The target was bacteriophage lambda head decoration protein D: MSKRLDETIGAVGFDNLINGQYPPAEVFTVKIRKEATEAKIYKRGTVLALSTGTAGDGLRVILGTTAKSNETLTANCVLADDVEVGTASDAVATAYRTGHFNENSLITDNSHAISETDKEALRSAGILLSDAVAY

The starting binder was a nanobody (VHH): QVQLVESGGGLVQAGGSLRLSCAASGSDLSKYLTGWYRQAPGKQRELVAAIEIDGEISYADSVKGRFTLSRDNAKNTVYLQMNSLKPEDTAVYYCNVLGERSYWGQGTQVTVSS

The two are predicted to dock like this:
């Protein structure tokens, strides 16, 4: 059983998201595109994709979201704290722009499997994925 | 051992103002993303305003233009100036420091009456 120093990131005392010291986790704020029909709570560890292209809006959505016509969604960062995303406005949230994370703790939309293309995009952003490491 | 001490909460009438303070010890706030969250009864805790390491400030849309976040590095303190307060701003407000580790204050109650 792996153990590491229990530091609260978000609300819980046991957290397997961060899986190594390198690269160091760096945080920033992002805006997440509002939901269309009903509010949803996005959990810490959710992989967010950046929206680009001629129909892109520069916001983030959960990786696995269906792209609009002429929108490109590229895996980009990992949500650092739970956030409620409502229907009235985009939500501001904190995310890791870099870091080393446990792939098994990551969350996507529509049961999206994290592809090799997704992993390459994350690595280019400064995010490394691996399995949990025993302490 | 980061400790965060919040102050400045209280009861205020709608349209009024409050200034929240968060004094940190044990760490230099300029090295972390620092922010204010709030949680109203029965609601999810939400990010209200944050300042990044490089000094860039972000606000939730619901408070933009009414709230101003600032940082005083000499005092190792962040402030949230809250103007034009509305009853929906009623919540416990928490100071947060985020890097690889996350630190929270105990919270300060803000109550806005109509």
């Amino acid at each position: 059983m792996s153990k590491r120093l229990d530091e609260t990131i978000g609300a819980v005392g046991f957290d397997n998201l961060i899986n190594g010291q390198y690269p160091p986790a760096e945080v920033f704020t992002v805006k997440i595109r509002k939901e269309a029909t009903e509010a949803k709570i996005y959990k810490r560890g959710t992989v967010l994709a950046l929206s680009t292209g001629t129909a892109g809006d520069g916001l983030r959505v959960i990786l696995g979201t269906t792209a609009k016509s002429n929108e490109t969604l590229t895996a980009n960062c990992v949500l650092a704290d739970d956030v409620e995303v409502g229907t009235a406005s985009d939500a501001v949230a904190t995310a890791y722009r870099t870091g080393h994370f446990n792939e098994n703790s990551l969350i996507t939309d529509n049961s999206h499997a994290i592809s090799e293309t997704d992993k390459e995009a994350l690595r280019s952003a400064g995010i490394l994925l691996s399995d949990a490491v025993a302490y | 051992q980061v400790q965060l001490v919040e102050s400045g909460g209280g009861l205020v009438q709608a349209g009024g103002s409050l200034r929240l303070s968060c004094a940190a010890s044990g760490s230099d706030l300029s090295k972390y993303l620092t922010g204010w969250y709030r949680q109203a009864p029965g609601k999810q805790r939400e990010l209200v305003a944050a300042i990044e390491i490089d000094g860039e400030i972000s606000y939730a849309d619901s408070v933009k233009g009414r709230f101003t976040l600032s940082r005083d590095n000499a005092k190792n303190t962040v402030y949230l100036q809250m103007n034009s307060l509305k009853p929906e701003d009623t919540a416990v407000y928490y100071c947060n420091v985020l890097g690889e580790r996350s630190y929270w204050g105990q919270g300060t109650q803000v109550t806005v009456s109509s």

Residues are numbered sequentially along each chain, not by an antibody scheme. All structures were predicted, and the binding outcomes were computed from them rather than measured.

The starting site lay mainly across the target's strands. Binder L33 in CDR1 rested on target V27, F28 and T94, and binder L98 in CDR3 shared V27 and T94. In CDR2, E52 lay against target F28, hydrogen-bonded to T29 and formed a salt bridge with R97. Framework L47 covered target V92 and A93, while binder D61 and R101 paired with target K31 and E7, respectively. All mutations were in the binder, each trial starting from the best design so far, called the parent sequence.

## Trial 1: S102A

With S102A, predicted binding deteriorated relative to the parent sequence. This CDR3 serine had only grazed target I9, and the mutant could not be placed reliably on the target. So slight a contact did not explain why removing a hydroxyl mattered. Serine was retained.

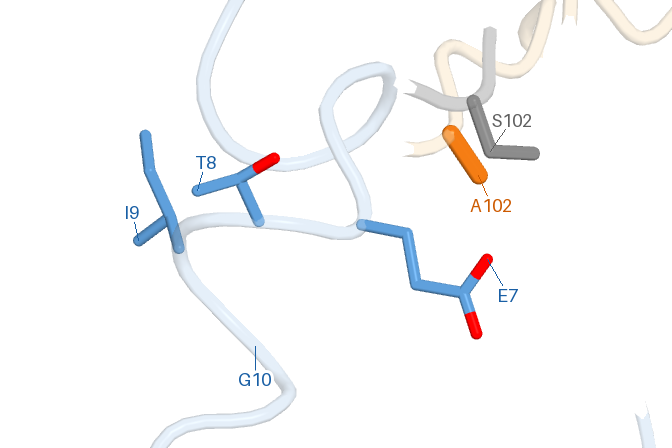
S102A near target E7, T8, I9 and G10, with the old side chain in gray, the new one in orange and target residues in blue. Each close-up shows one of several predicted models, with close polar atoms joined by dashes; a bond that most other predictions lack is treated as absent in the text.

## Trial 2: E52S, S58T, E100G, R101G

When E52S, S58T, E100G and R101G were introduced, modelled binding declined sharply. No dependable binding geometry emerged. The set removed the charges that had paired with target R97 and E7, and two more glycines probably loosened CDR3. Either effect could have contributed, and the set was dropped.

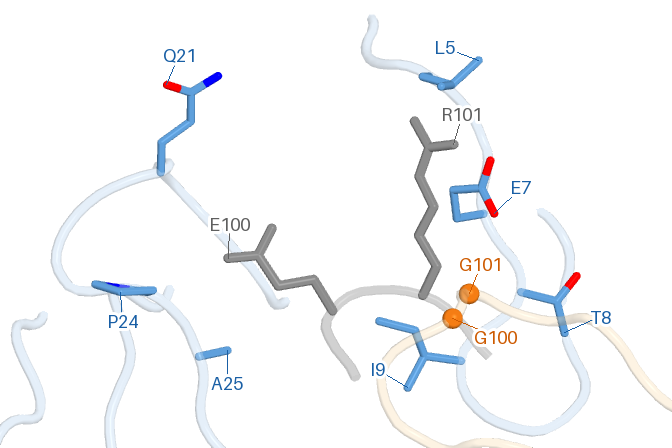
E100G and R101G laid onto the parent's pose, near target E7, I9, Q21 and P24.

## Trial 3: R101Y

After R101Y, the predicted affinity for the target was much higher. The arginine's salt bridge to target E7 gave way to tyrosine packing against target G13 and I18. The binder also shifted, bringing its L98 against target A80 and its S102 into a hydrogen bond with target D81. Exposed salt bridges compete with water, so covering nonpolar surface with a ring was plausibly the better trade. R101Y entered the parent sequence.

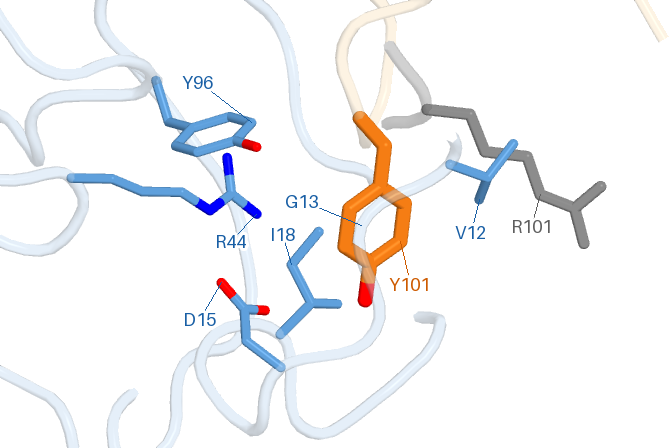
R101Y, with the old binder laid onto the new pose, near target V12, G13, I18 and Y96.

## Trial 4: L33W, E52G, L98Y, G99I

The mutant carrying L33W, E52G, L98Y and G99I was expected to bind far less avidly than the parent sequence. Its position on the target was uncertain. Both leucines had fitted against target V27 and T94, where large aromatic rings may have been crowded, and glycine could not replace the glutamate's salt bridge to target R97. None was kept.

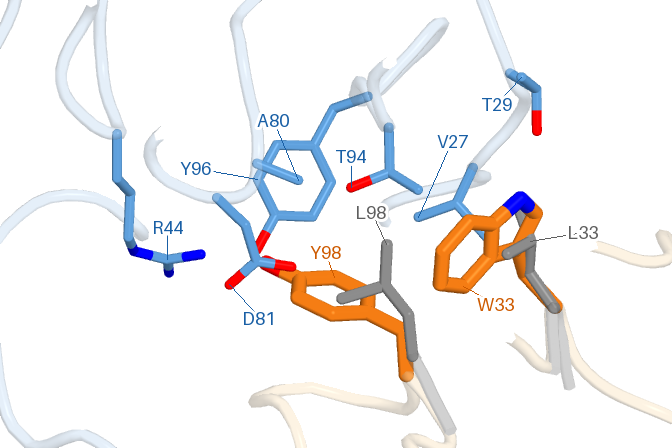
L33W and L98Y superimposed on the parent's pose, near target V27, A80, D81 and T94.

## Trial 5: T34V, S58A, L98K, E100R

Swapping in T34V, S58A, L98K and E100R gave a stronger predicted binder. Lysine suited the mixed surface beside position 98, since its long side chain still lay on target V27 and T94 while its amine paired with D81. Binder Y37 also replaced S102 as a hydrogen-bond partner of that aspartate.

Binder R100 kept the glutamate's contact with target I18 and backbone hydrogen bond to Y96, adding packing on Q21 and a hydrogen bond to the G20 backbone. Binder A58 still touched target T29, and V34 made no lasting contact. The CDR3 pair seemed the likelier source of the gain, although neither was isolated. All four were carried forward.

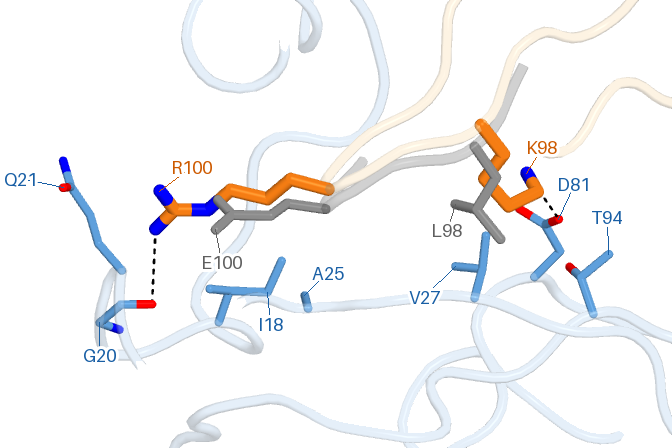
E100R and L98K among target I18, G20, Q21, V27, D81 and T94.

## Trial 6: L33V, Y101F, S102E, Y103S

For L33V, Y101F, S102E and Y103S together, computed binding deteriorated greatly. The model found no convincing complex. Valine may have been too short to span target V27, F28 and T94, and glutamate put a negative charge where serine had brushed target D81. The roles of the tyrosine replacements could not be separated out. The parent sequence stood.

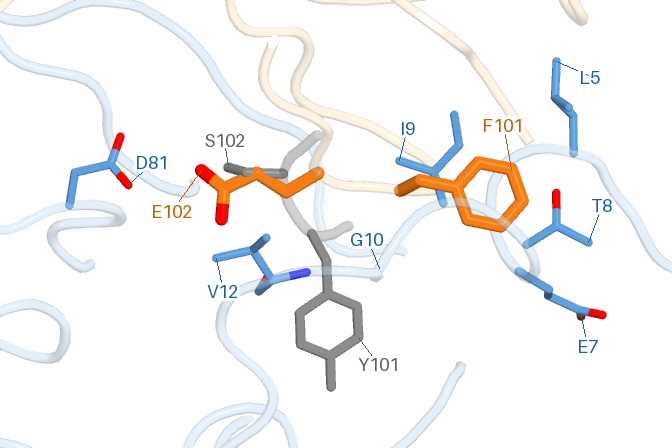
Y101F and S102E laid onto the parent's pose, near target I9, G10, V12 and D81.

## Trial 7: L33M, K98R, Y101A, S102R

When L33M, K98R, Y101A and S102R went into the parent sequence, predicted binding declined steeply. Alanine lost the tyrosine's packing on target G10 and I18, and methionine lost the leucine's contact with target T94. Both new arginines paired with target D81 but sat near target R44, suggesting repulsion. The binder moved, separating its E52 from target R97 and its R100 from target I18. The set was discarded.

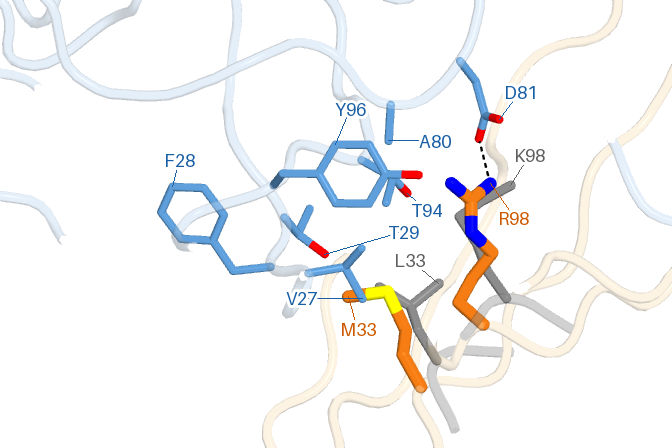
K98R and L33M beside target V27, F28, D81 and T94.

## Trial 8: L33D, A50T, K98G, G99L

After L33D, A50T, K98G and G99L, the computed affinity was much lower. With no trustworthy structure, only the old contacts offered clues. Aspartate brought a charge to the nonpolar surface of target V27 and F28, while glycine removed the lysine's packing and its salt bridge to target D81. Both were plausible costs, and the parent sequence was kept.

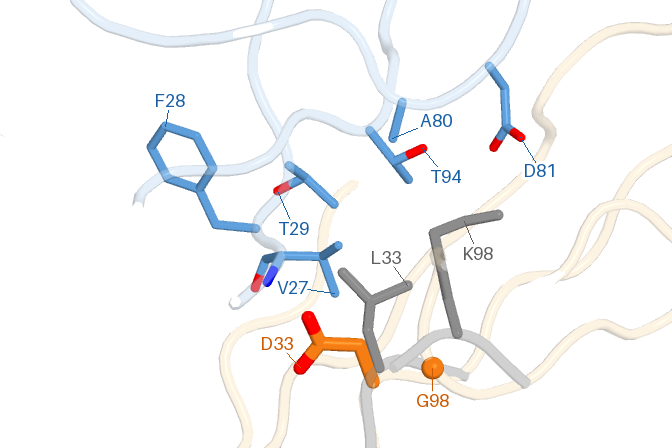
K98G and L33D overlaid on the parent's pose, near target V27, F28, D81 and T94.

## Trial 9: E52Y, A58P, G99D, R100T

The mutant combining E52Y, A58P, G99D and R100T was predicted to bind much less avidly than the parent sequence. Its placement remained unresolved. Tyrosine could not supply the charge that paired with target R97, threonine lacked the arginine's reach toward target G20 and Q21, and proline may have distorted the binder's backbone beside target T29. None was adopted.

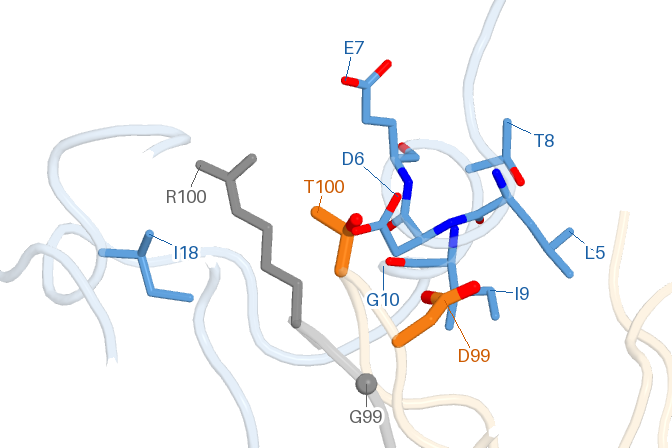
R100T and G99D laid onto the parent's pose, near target D6, E7, I9 and I18.

## Trial 10: D28E, Y32F, L33V, Y103M

Substituting D28E, Y32F, L33V and Y103M left a far weaker predicted binder. Valine reached only target V27, whereas leucine had also covered F28 and T94. Binder positions 28 and 32 had no persistent contacts before or after, and Y103 had merely skimmed the target. Lost packing at position 33 was therefore the simplest explanation, though unproven. The parent sequence was unchanged.

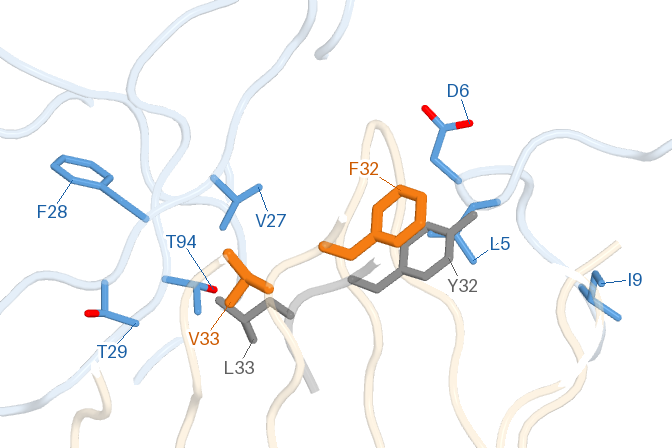
L33V and Y32F with target I9, V27, F28 and T94.

## Trial 11: G26A, Y32N, L33R, S102T

With G26A, Y32N, L33R and S102T, modelled binding deteriorated severely. The arginine touched target V27 and T94 and hydrogen-bonded to T29 and T94, but gave up F28. As the binder shifted, its E52 lost the salt bridge to target R97, and its R100 lost contacts with target I18 and G20. The new hydrogen bonds apparently did not repay these losses, and the set was rejected.

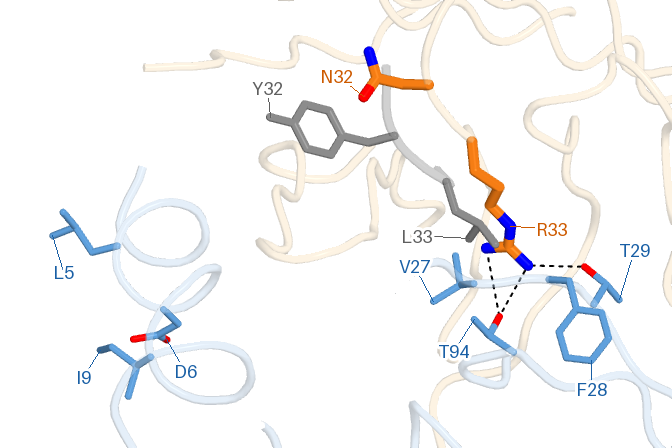
L33R and Y32N with target V27, F28, T29 and T94.

## Trial 12: L29I

When L29I was introduced, predicted binding held roughly steady. The binder's placement shifted, but neither leucine nor isoleucine made a sustained contact with the target, consistent with a tolerated exchange of similar side chains. The parent sequence kept leucine.

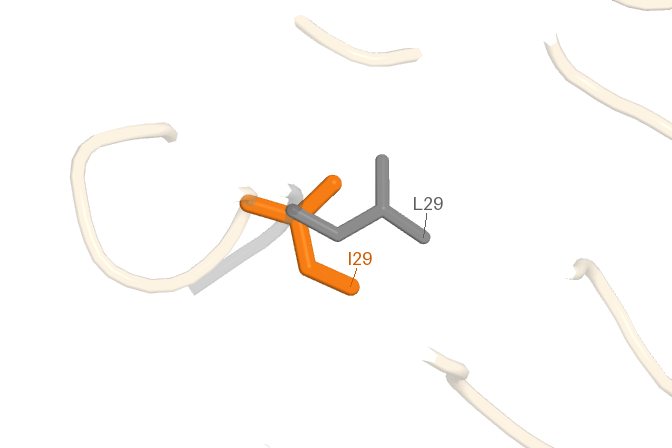
L29I, with no target residue close enough to be drawn.

## Trial 13: S27N, Y59F, S102T, Y103I

After S27N, Y59F, S102T and Y103I, the expected affinity was lower. None of the replaced residues had more than brushed the target. The binder nevertheless moved, so that its R100 lost packing on target Q21 and the backbone hydrogen bond to Y96, and its Y101 left target I18. Peripheral residues may thus have helped position the main contacts. These mutations were not retained.

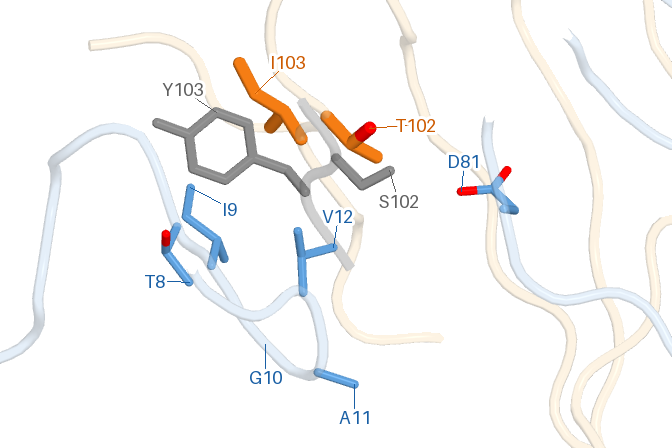
Y103I and S102T near target I9, G10, V12 and D81.

## Trial 14: I53T, D54K, E56I, R100Y

The mutant bearing I53T, D54K, E56I and R100Y was predicted to bind more avidly than the parent sequence. In a shifted complex, tyrosine kept the arginine's packing on target I18 and Q21 and extended it to target P24, A25, G99 and F101. It hydrogen-bonded to the backbone of target P23 and H100 instead of G20, while its own backbone bonded to target R44 and Y96.

A broad ring with a polar tip appeared to suit this mixture of nonpolar surface and backbone groups. The three CDR2 positions made no stable contacts before or after, so R100Y was the probable contributor, although it was not tested alone. All four joined the parent sequence.

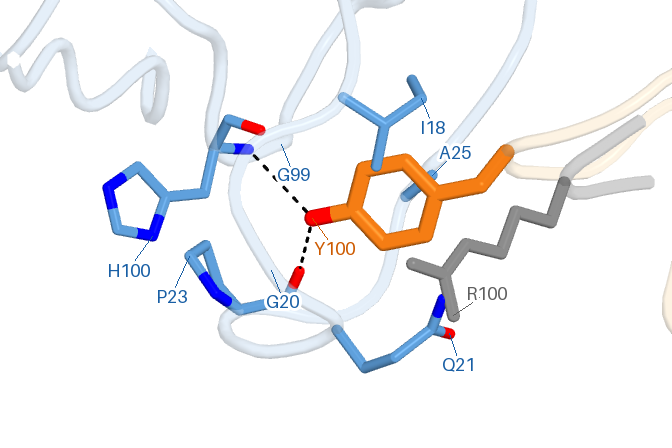
R100Y among target I18, Q21, P23, A25, G99 and H100.

## Trial 15: K98G

Swapping in K98G produced a much weaker binder in the prediction. No reliable complex was obtained. This single mutation isolated the importance of the lysine, which had rested on target V27 and T94 and paired with D81. Lost packing, lost charge and a more flexible backbone could all have contributed. Lysine stayed.

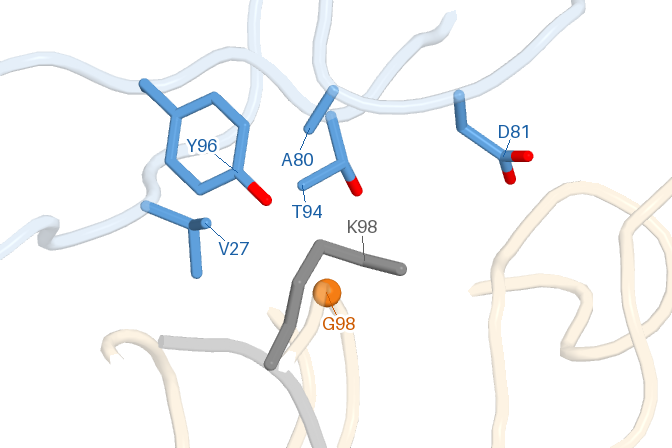
K98G beside target V27, A80, D81, T94 and Y96.

## The resulting design

The best design came from trial 14 and carried T34V, I53T, D54K, E56I, S58A, L98K, E100Y and R101Y relative to the start. Its interface was modelled with confidence, and its predicted binding was far better than that of the starting nanobody.

Its sequence was: QVQLVESGGGLVQAGGSLRLSCAASGSDLSKYLVGWYRQAPGKQRELVAAIETKGIIAYADSVKGRFTLSRDNAKNTVYLQMNSLKPEDTAVYYCNVKGYYSYWGQGTQVTVSS

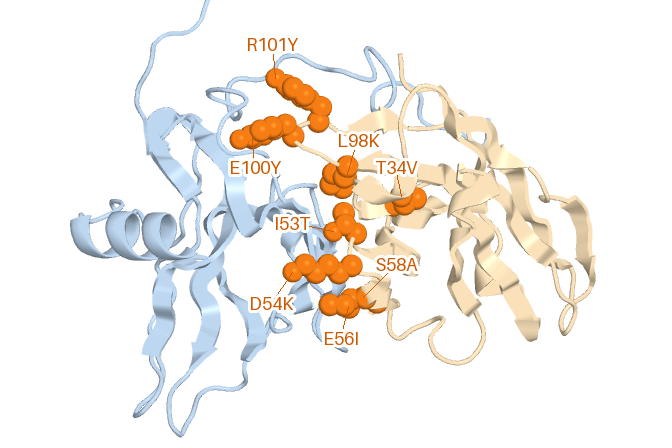
The whole final complex, with the target in pale blue, the binder in pale orange and side chains that differ from the start as orange spheres.

The predictions favored a CDR3 with tyrosine at 101 against target V12, G13 and I18, and tyrosine at 100 combining broad packing with hydrogen bonds to the target backbone. At binder position 98 they favored lysine, which both covered target V27 and T94 and paired with D81. They also favored keeping binder L33 on target V27, F28 and T94, and binder E52 beside target T29 and R97. Every replacement at those two positions fared much worse, though always alongside other mutations. Framework Y37, Q44, L47 and D61 added contacts but were never varied.

The predictions disfavored glycine at binder position 98 and alanine at 102. Less certainly, they argued against shrinking, enlarging or charging residue 33, crowding positive charges near target R44, and altering the end of CDR3 in ways that displaced residues 100 and 101.